Fitting a minibinder to ribosomal RNA small subunit methyltransferase G

How does a small helical protein grip a surface where basic side chains, a few acids, exposed backbone and hydrophobic patches lie close together? A residue that suits one neighbor may repel the next. That is the problem posed by this site on ribosomal RNA small subunit methyltransferase G from Psychromonas ingrahamii.

Target sequence: MSLLENLQKLIDQTSLEVTDQQKQQLVQLVELLNKWNKAYNLTSVRDPEQMLVKHIMDSIVVSPYLIGERFIDVGTGPGLPGLPLAILNPDKQFVLLDSLGKRLRFIRQALLELGLKNVTAVQSRVEEYQPEHKFDVVLSRAFASLHDMLYWCKHLPHEEGHFLALKGQFPAQEIKELDKEFEFVESISLQVPTLEGERCLVKIKRI

Starting binder, 72 residues: QGYVSMAYVVRRIAELLPPEAAADTIEEVEDYNYFRARGMMSEERAQESKAVILGNVSDPSLRRDLRRYLNQ

The predicted pose of the binder on its target:
Amino acid sequence: MSLLENLQKLIDQTSLEVTDQQKQQLVQLVELLNKWNKAYNLTSVRDPEQMLVKHIMDSIVVSPYLIGERFIDVGTGPGLPGLPLAILNPDKQFVLLDSLGKRLRFIRQALLELGLKNVTAVQSRVEEYQPEHKFDVVLSRAFASLHDMLYWCKHLPHEEGHFLALKGQFPAQEIKELDKEFEFVESISLQVPTLEGERCLVKIKRI
Amino acid sequence: QGYVSMAYVVRRIAELLPPEAAADTIEEVEDYNYFRARGMMSEERAQESKAVILGNVSDPSLRRDLRRYLNQ
Repeated sequence: MSLLENLQKLIDQTSLEVTDQQKQQLVQLVELLNKWNKAYNLTSVRDPEQMLVKHIMDSIVVSPYLIGERFIDVGTGPGLPGLPLAILNPDKQFVLLDSLGKRLRFIRQALLELGLKNVTAVQSRVEEYQPEHKFDVVLSRAFASLHDMLYWCKHLPHEEGHFLALKGQFPAQEIKELDKEFEFVESISLQVPTLEGERCLVKIKRI
Repeated sequence: QGYVSMAYVVRRIAELLPPEAAADTIEEVEDYNYFRARGMMSEERAQESKAVILGNVSDPSLRRDLRRYLNQ
């Protein structure tokens, strides 16, 4: 069964609306990641069919909850979740930030080959990054805790912006311990086809 | 015994890996240390990062020493 057929079966288990072109772009991303991974070891996931679940589906289930126009994916790695989300949302703008050169080289090649016009790749450490324009949404799954994410990323969103943390288990204790300048808005339980375990999205705003 | 320094692993990486792979691997180790110390790396990301770093190294002796370094 081809990667495209497998992707279609995974998408069919969701309510996501994904065009044929977008599905082709997602498969091309997996093929490119698999090719580069042989030379550069970008991810420990070696099987392209496992990349569909662990990288693609785990990313795109977030798409319905993206509210706003300008997004940053902090600690994007080889462009995850940022590249899959940018594919599904061509009218939204994404900055993909990571510190490692080989990851940025891969992301830039992916932008070229997939024809993505809505993504900017930035090589920087987050605390050193000074954007010209602040963001509507700060996305990340890279941080050890909500406190750490908020501490290191609070300069990134504009006043009306928010944070969107990708977590495994719901972080009830971390939410109770939020600094007074932040407010928990909601959590959303995410269902990732085939993937075992919990996934949730935690929305936090500045008060 | 068991303590492994950053200077040692950097030297061994530079000796045993091709130049581009050595530079990338050293950058990954530096990144791991920096982010780990600052809470900028979830446990899932830390395990992924260690697996990637160790996957760059085929020499058994260096892999053993690097594993020890990353886990201390």

All structures and outcomes here are computed predictions, and none comes from an experiment. The binder meets the target through helix 2, helix 3 and the loop between them. Each mutant is built on and compared with the reference, the best design so far. Edited residues always belong to the binder.

Mutant 1 combines Y34→H, M40→I, S42→I and N56→M. In the starting design, Y34 lies against target R125 and E127, and M40 against target F143 and W152. S42 shares a backbone hydrogen bond with target A142, and N56 bonds to target N41. The mutant ranks far lower. It has no reliable pose, so the damage cannot be traced to any one edit.

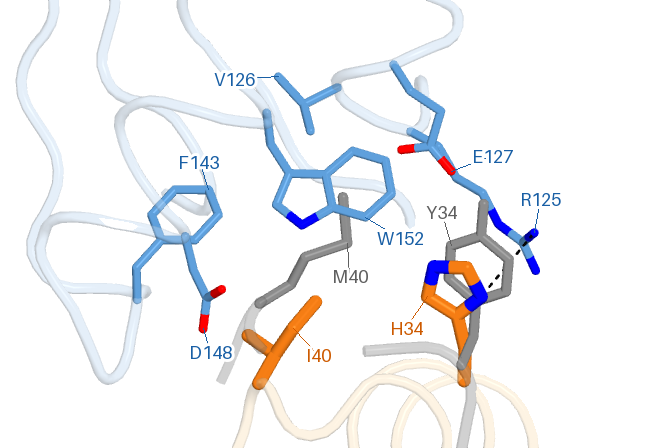
M40→I and Y34→H near target R125, E127, F143 and W152, with old side chains gray, new ones orange and target residues blue. These views use one predicted model apiece and draw its polar contacts as dashes; only those that persist from model to model count as bonds in the text.

Mutant 2 makes E27→I, E28→V, Y34→K and M40→E. Both original glutamates touch target L100, and E28 also pairs with target K102. Y34 hydrogen-bonds to target E127, while M40 rests on the target's aromatic pair, F143 and W152. The predicted loss is large, with no dependable placement. Rearranging so many charges may spoil the electrostatic fit.

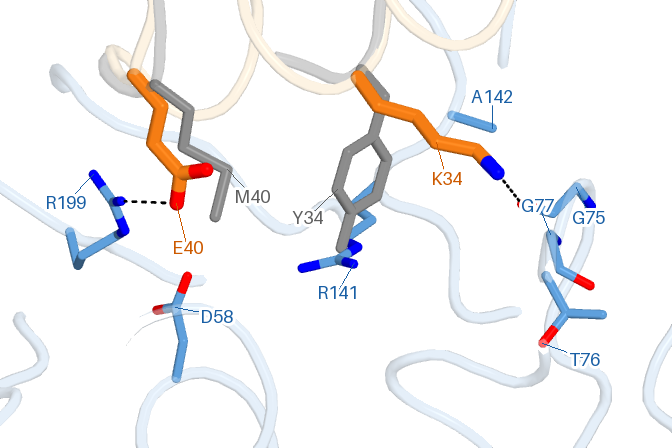
Y34→K and M40→E, with the old binder overlaid on the new pose, near target D58, R141 and R199.

Mutant 3 carries Y34→E, M40→I, S42→V and R45→W. The first three sites meet target E127, the aromatic pair and A142, respectively. R45, on helix 3, bonds to the backbone of target G75. The set is computed to be strongly unfavorable, and its pose is uncertain. An acid facing target E127 or a bulky ring at binder position 45 could each contribute.

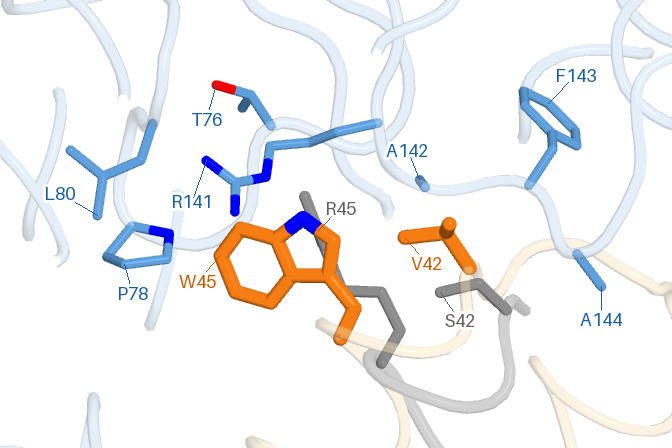
R45→W and S42→V near target T76, L80, R141 and A142.

Mutant 4 has one edit, R38→S, at the end of helix 2. R38 lies against target W152 and hydrogen-bonds to it through its own backbone. This design ranks far lower and yields no trustworthy pose. Serine retains the backbone atoms, which suggests that the long side chain matters, for covering the indole ring or supporting the helix.

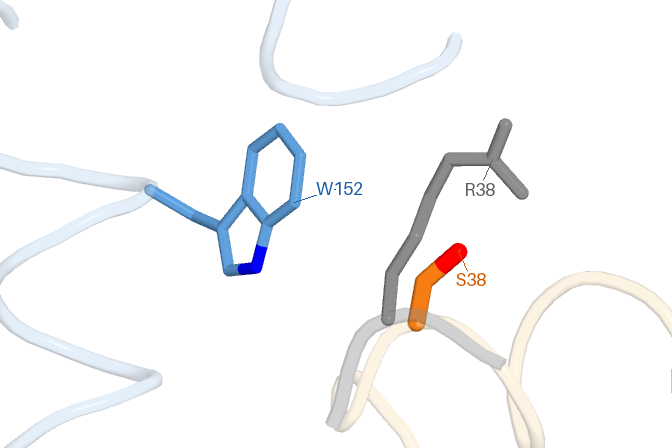
R38→S beside target W152.

Mutant 5 makes F35→K in helix 2, where the phenyl ring contacts target S99 and R125. The result is a large predicted gain. Lysine forms a salt bridge with target D98, and a flexible polar chain probably suits these polar surroundings better than a ring. This mutant becomes the reference.

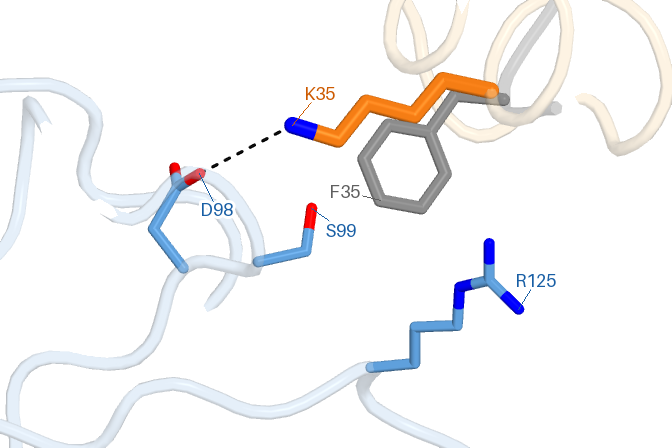
F35→K among target D98, S99 and R125.

Mutant 6 introduces A21→E, A22→Q, D31→E and V52→E. The alanines have no lasting target contact, D31 meets target S99 and L100, and V52 meets target N41 and T43. The combination ranks lower. E31 and E52 gain salt bridges to target R125 and R103, but those from binder K35 to target D98 and binder E44 to target R199 disappear. The new pairs apparently fail to repay what is lost.

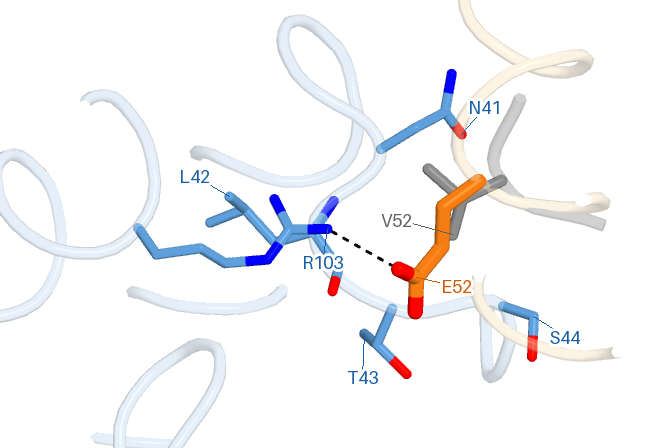
V52→E near target N41, L42, T43 and R103.

Mutant 7 groups E28→M, R38→W, G39→W and S42→V. E28 pairs with target K102 and R103, R38 covers target W152, and G39 and S42 bond backbone to backbone with target A144 and A142. A large predicted loss follows, without a credible pose. Bulky side chains may keep the loop from the target's backbone, though no edit is isolated.

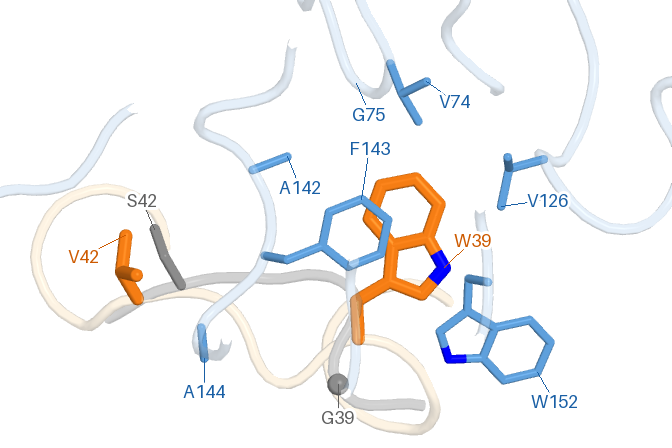
G39→W and S42→V near target A142, F143, A144 and W152.

Mutant 8 is V52→A in helix 3. Valine touches target N41 and T43, and its backbone bonds to the former. The ranking is essentially unchanged. Alanine still contacts target N41, so the extra methyl groups seem to add little. The reference keeps valine.

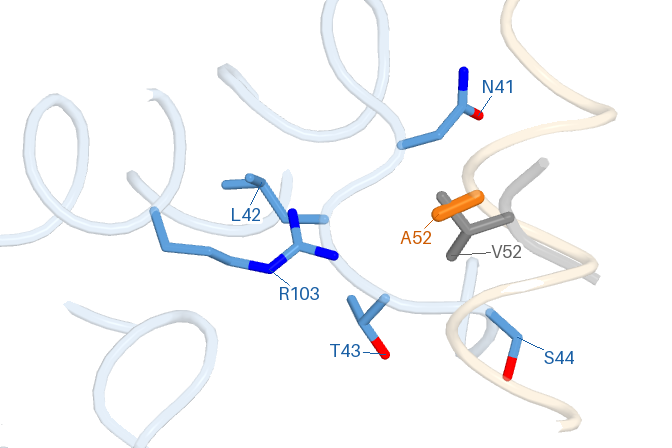
V52→A beside target N41 and T43.

Mutant 9 changes the loop with S42→M, at the backbone hydrogen bond to target A142. The edit is computed to be unfavorable. Methionine lies along target A142, F143 and A144, but the binder shifts, and binder residues 41 and 42 both lose their backbone bonds to target A142. Making room for the larger side chain probably pulls the loop out of register.

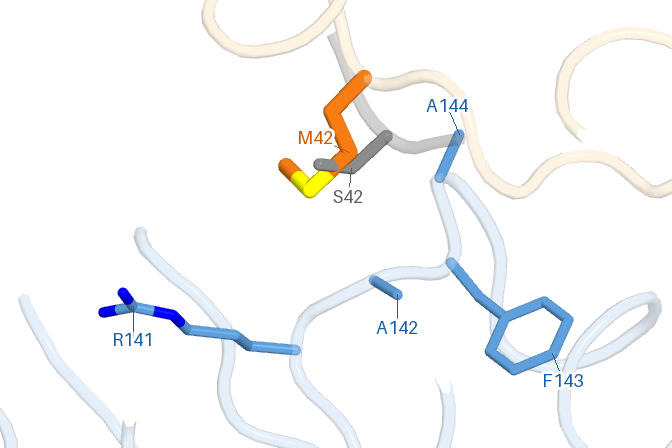
S42→M beside target R141, A142, F143 and A144.

Mutant 10 makes E27→F in helix 2, where glutamate rests against target L100. It ranks lower. Phenylalanine touches the same leucine and finds no new partner, while binder K35 loses its salt bridge to target D98. The local contacts do not explain the drop.

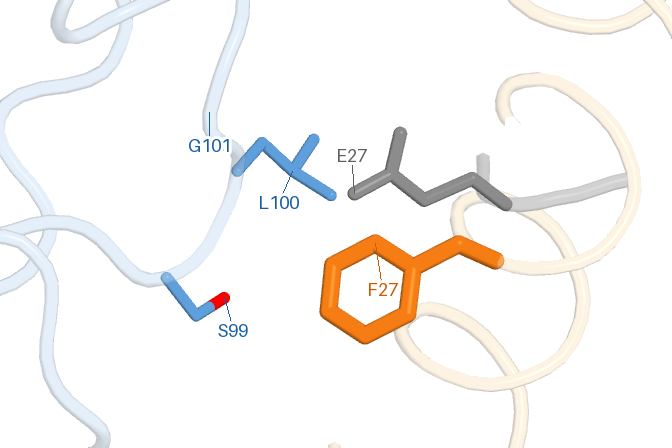
E27→F near target S99, L100 and G101.

Mutant 11 is M40→Q, at the loop position lying on target F143 and W152. It brings a slight predicted gain. Glutamine keeps both aromatic contacts and adds a hydrogen bond to target E127, while binder D31 pairs with target R125. A chain of similar length with a polar tip may serve both kinds of neighbor. The edit joins K35 in the reference.

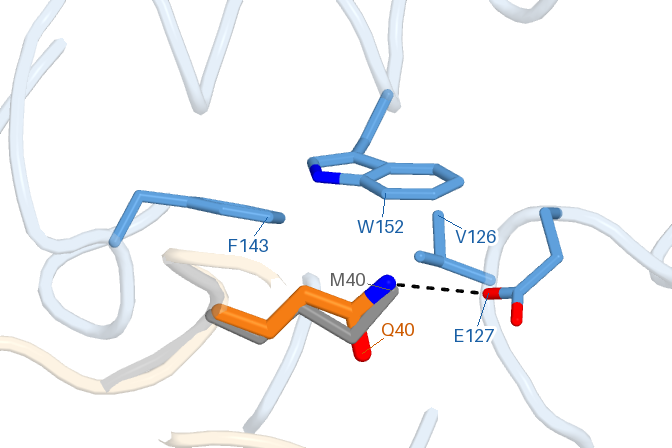
M40→Q among target V126, E127, F143 and W152.

Mutant 12 combines Q40→I, R45→H, E48→N and V52→A. Q40 bonds to target E127, R45 to the backbone of target G75 and L80, and E48 to target T43 and S44, while V52 touches target N41 and T43. The design ranks slightly lower. I40 loses target E127 and W152, and A52 makes only glancing contact. H45 and N48 still bond to target backbone, which may limit the cost.

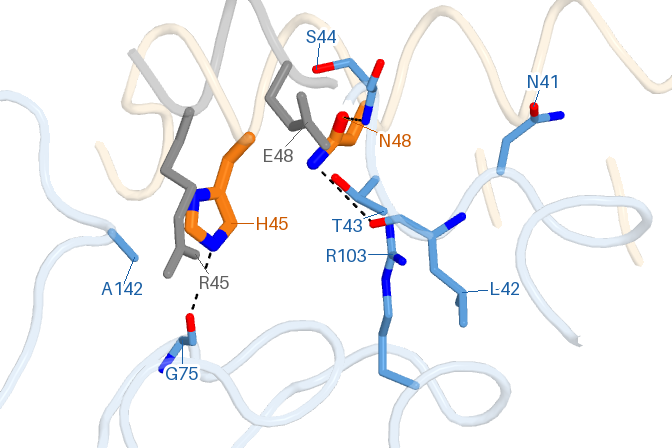
R45→H and E48→N near target L42, T43, S44, G75 and A142.

Mutant 13 carries E28→W, K35→R, R45→Q and A51→H. E28 pairs with target K102 and R103, K35 pairs with target D98, R45 bonds to target backbone, and A51 grazes target S44. The outcome is a predicted loss. W28 lies on target L100 and R103, R35 sits near that same arginine, Q45 touches target A142, and H51 remains peripheral. Losing the salt bridges at binder positions 28 and 35 is a plausible cause.

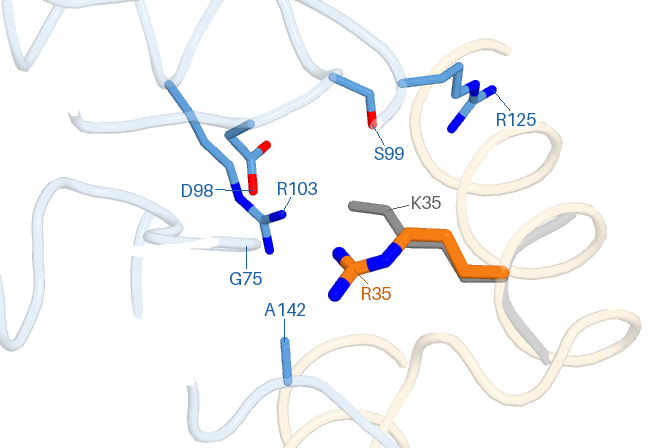
K35→R near target D98, S99, R103 and R125.

Mutant 14 introduces T25→V, R45→Q, S49→N and N56→Q. T25 and S49 lack steady partners, R45 bonds to target backbone beside the like-charged target R141, and N56 bonds to target N41. Together the edits are computed to be slightly favorable. N49 hydrogen-bonds to target R103, Q56 rests on target N41, Q45 makes little contact, and V25 has no steady partner. The new bond or reduced repulsion may help, but the credit cannot be divided. All four edits enter the reference.

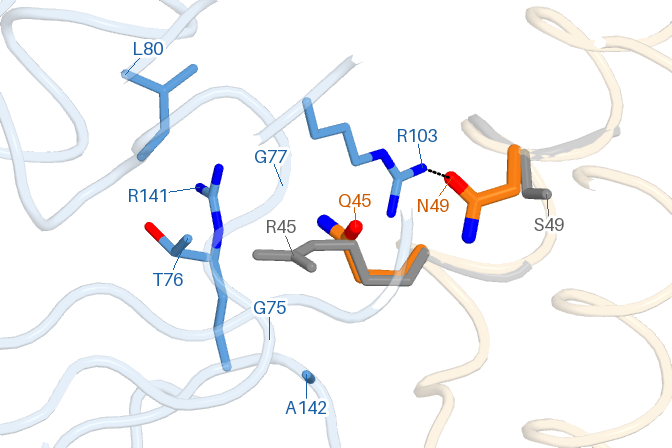
R45→Q and S49→N near target G75, R103, R141 and A142.

Mutant 15 makes E44→L in helix 3, where glutamate forms a salt bridge with target R199. It ranks about level with the reference. Leucine finds no lasting partner, suggesting that this ion pair contributes little, as is common when water competes for the charges. E44 stays.

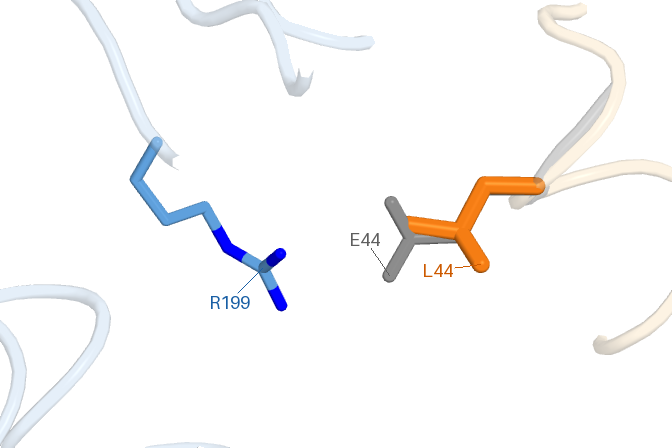
E44→L beside target R199.

Mutant 16 is K35→Q. Lysine pairs with target D98 and bonds to target S99, close to the positive target R103 and R125. The edit is computed to be roughly neutral. Glutamine keeps only the S99 bond, so lost attraction may be offset by relieved repulsion. The gain in mutant 5 may thus owe more to replacing the ring with a polar chain than to the salt bridge. K35 is retained.

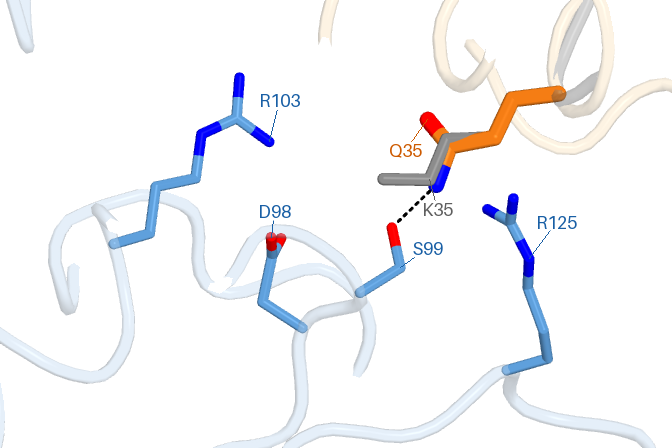
K35→Q among target D98, S99, R103 and R125.

Mutant 17 applies the reversal Q40→M, where glutamine bonds to target E127 and touches the aromatic pair. There is no appreciable predicted change. Methionine keeps the aromatic contacts without the hydrogen bond, so glutamine's earlier advantage seems small or dependent on context. The reference keeps Q40.

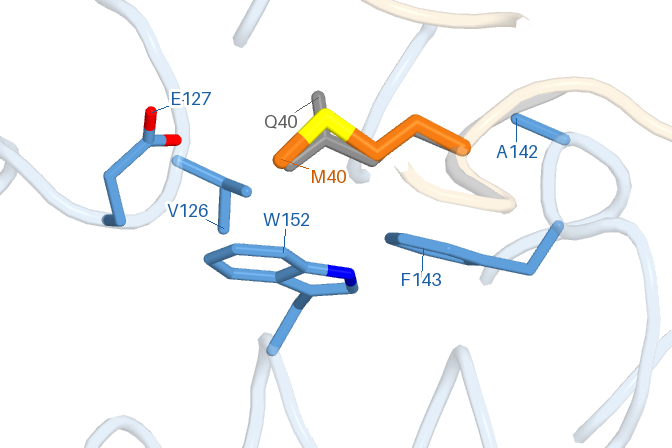
Q40→M near target E127, F143 and W152.

The best design overall is mutant 14, which ranks far higher than the start and has a confidently predicted interface. It carries T25→V, F35→K, M40→Q, R45→Q, S49→N and N56→Q.

Final sequence: QGYVSMAYVVRRIAELLPPEAAADVIEEVEDYNYKRARGQMSEEQAQENKAVILGQVSDPSLRRDLRRYLNQ

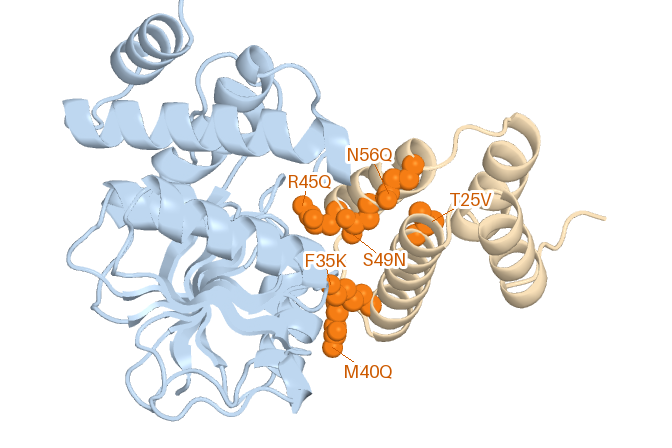
The final complex, with the target pale blue, the binder pale orange and side chains that differ from the start as orange spheres.

Against this target, the predictions most clearly favor a flexible polar residue at binder position 35, facing target D98 and S99, with lysine and glutamine serving about equally. Elsewhere on helix 2, they favor keeping R38 on target W152 and E27 on target L100. The best design also retains acids at 28 and 31 for target K102 and R125, and Y34 for target E127, although these positions are only edited in groups.

In the loop, the models favor close backbone pairing with target A142 and A144, supported by a small residue at binder position 42 and probably glycine at 39. Position 40 can use either glutamine or methionine against target F143 and W152. Helix 3 appears more tolerant, accepting leucine at 44 or alanine at 52, while its polar E48 and N49 supply hydrogen bonds.

The predictions argue against bulk at binder position 42, phenylalanine at 27 or 35, and shortening R38 to serine. They also warn against adding contacts at the expense of the loop's backbone hydrogen bonds.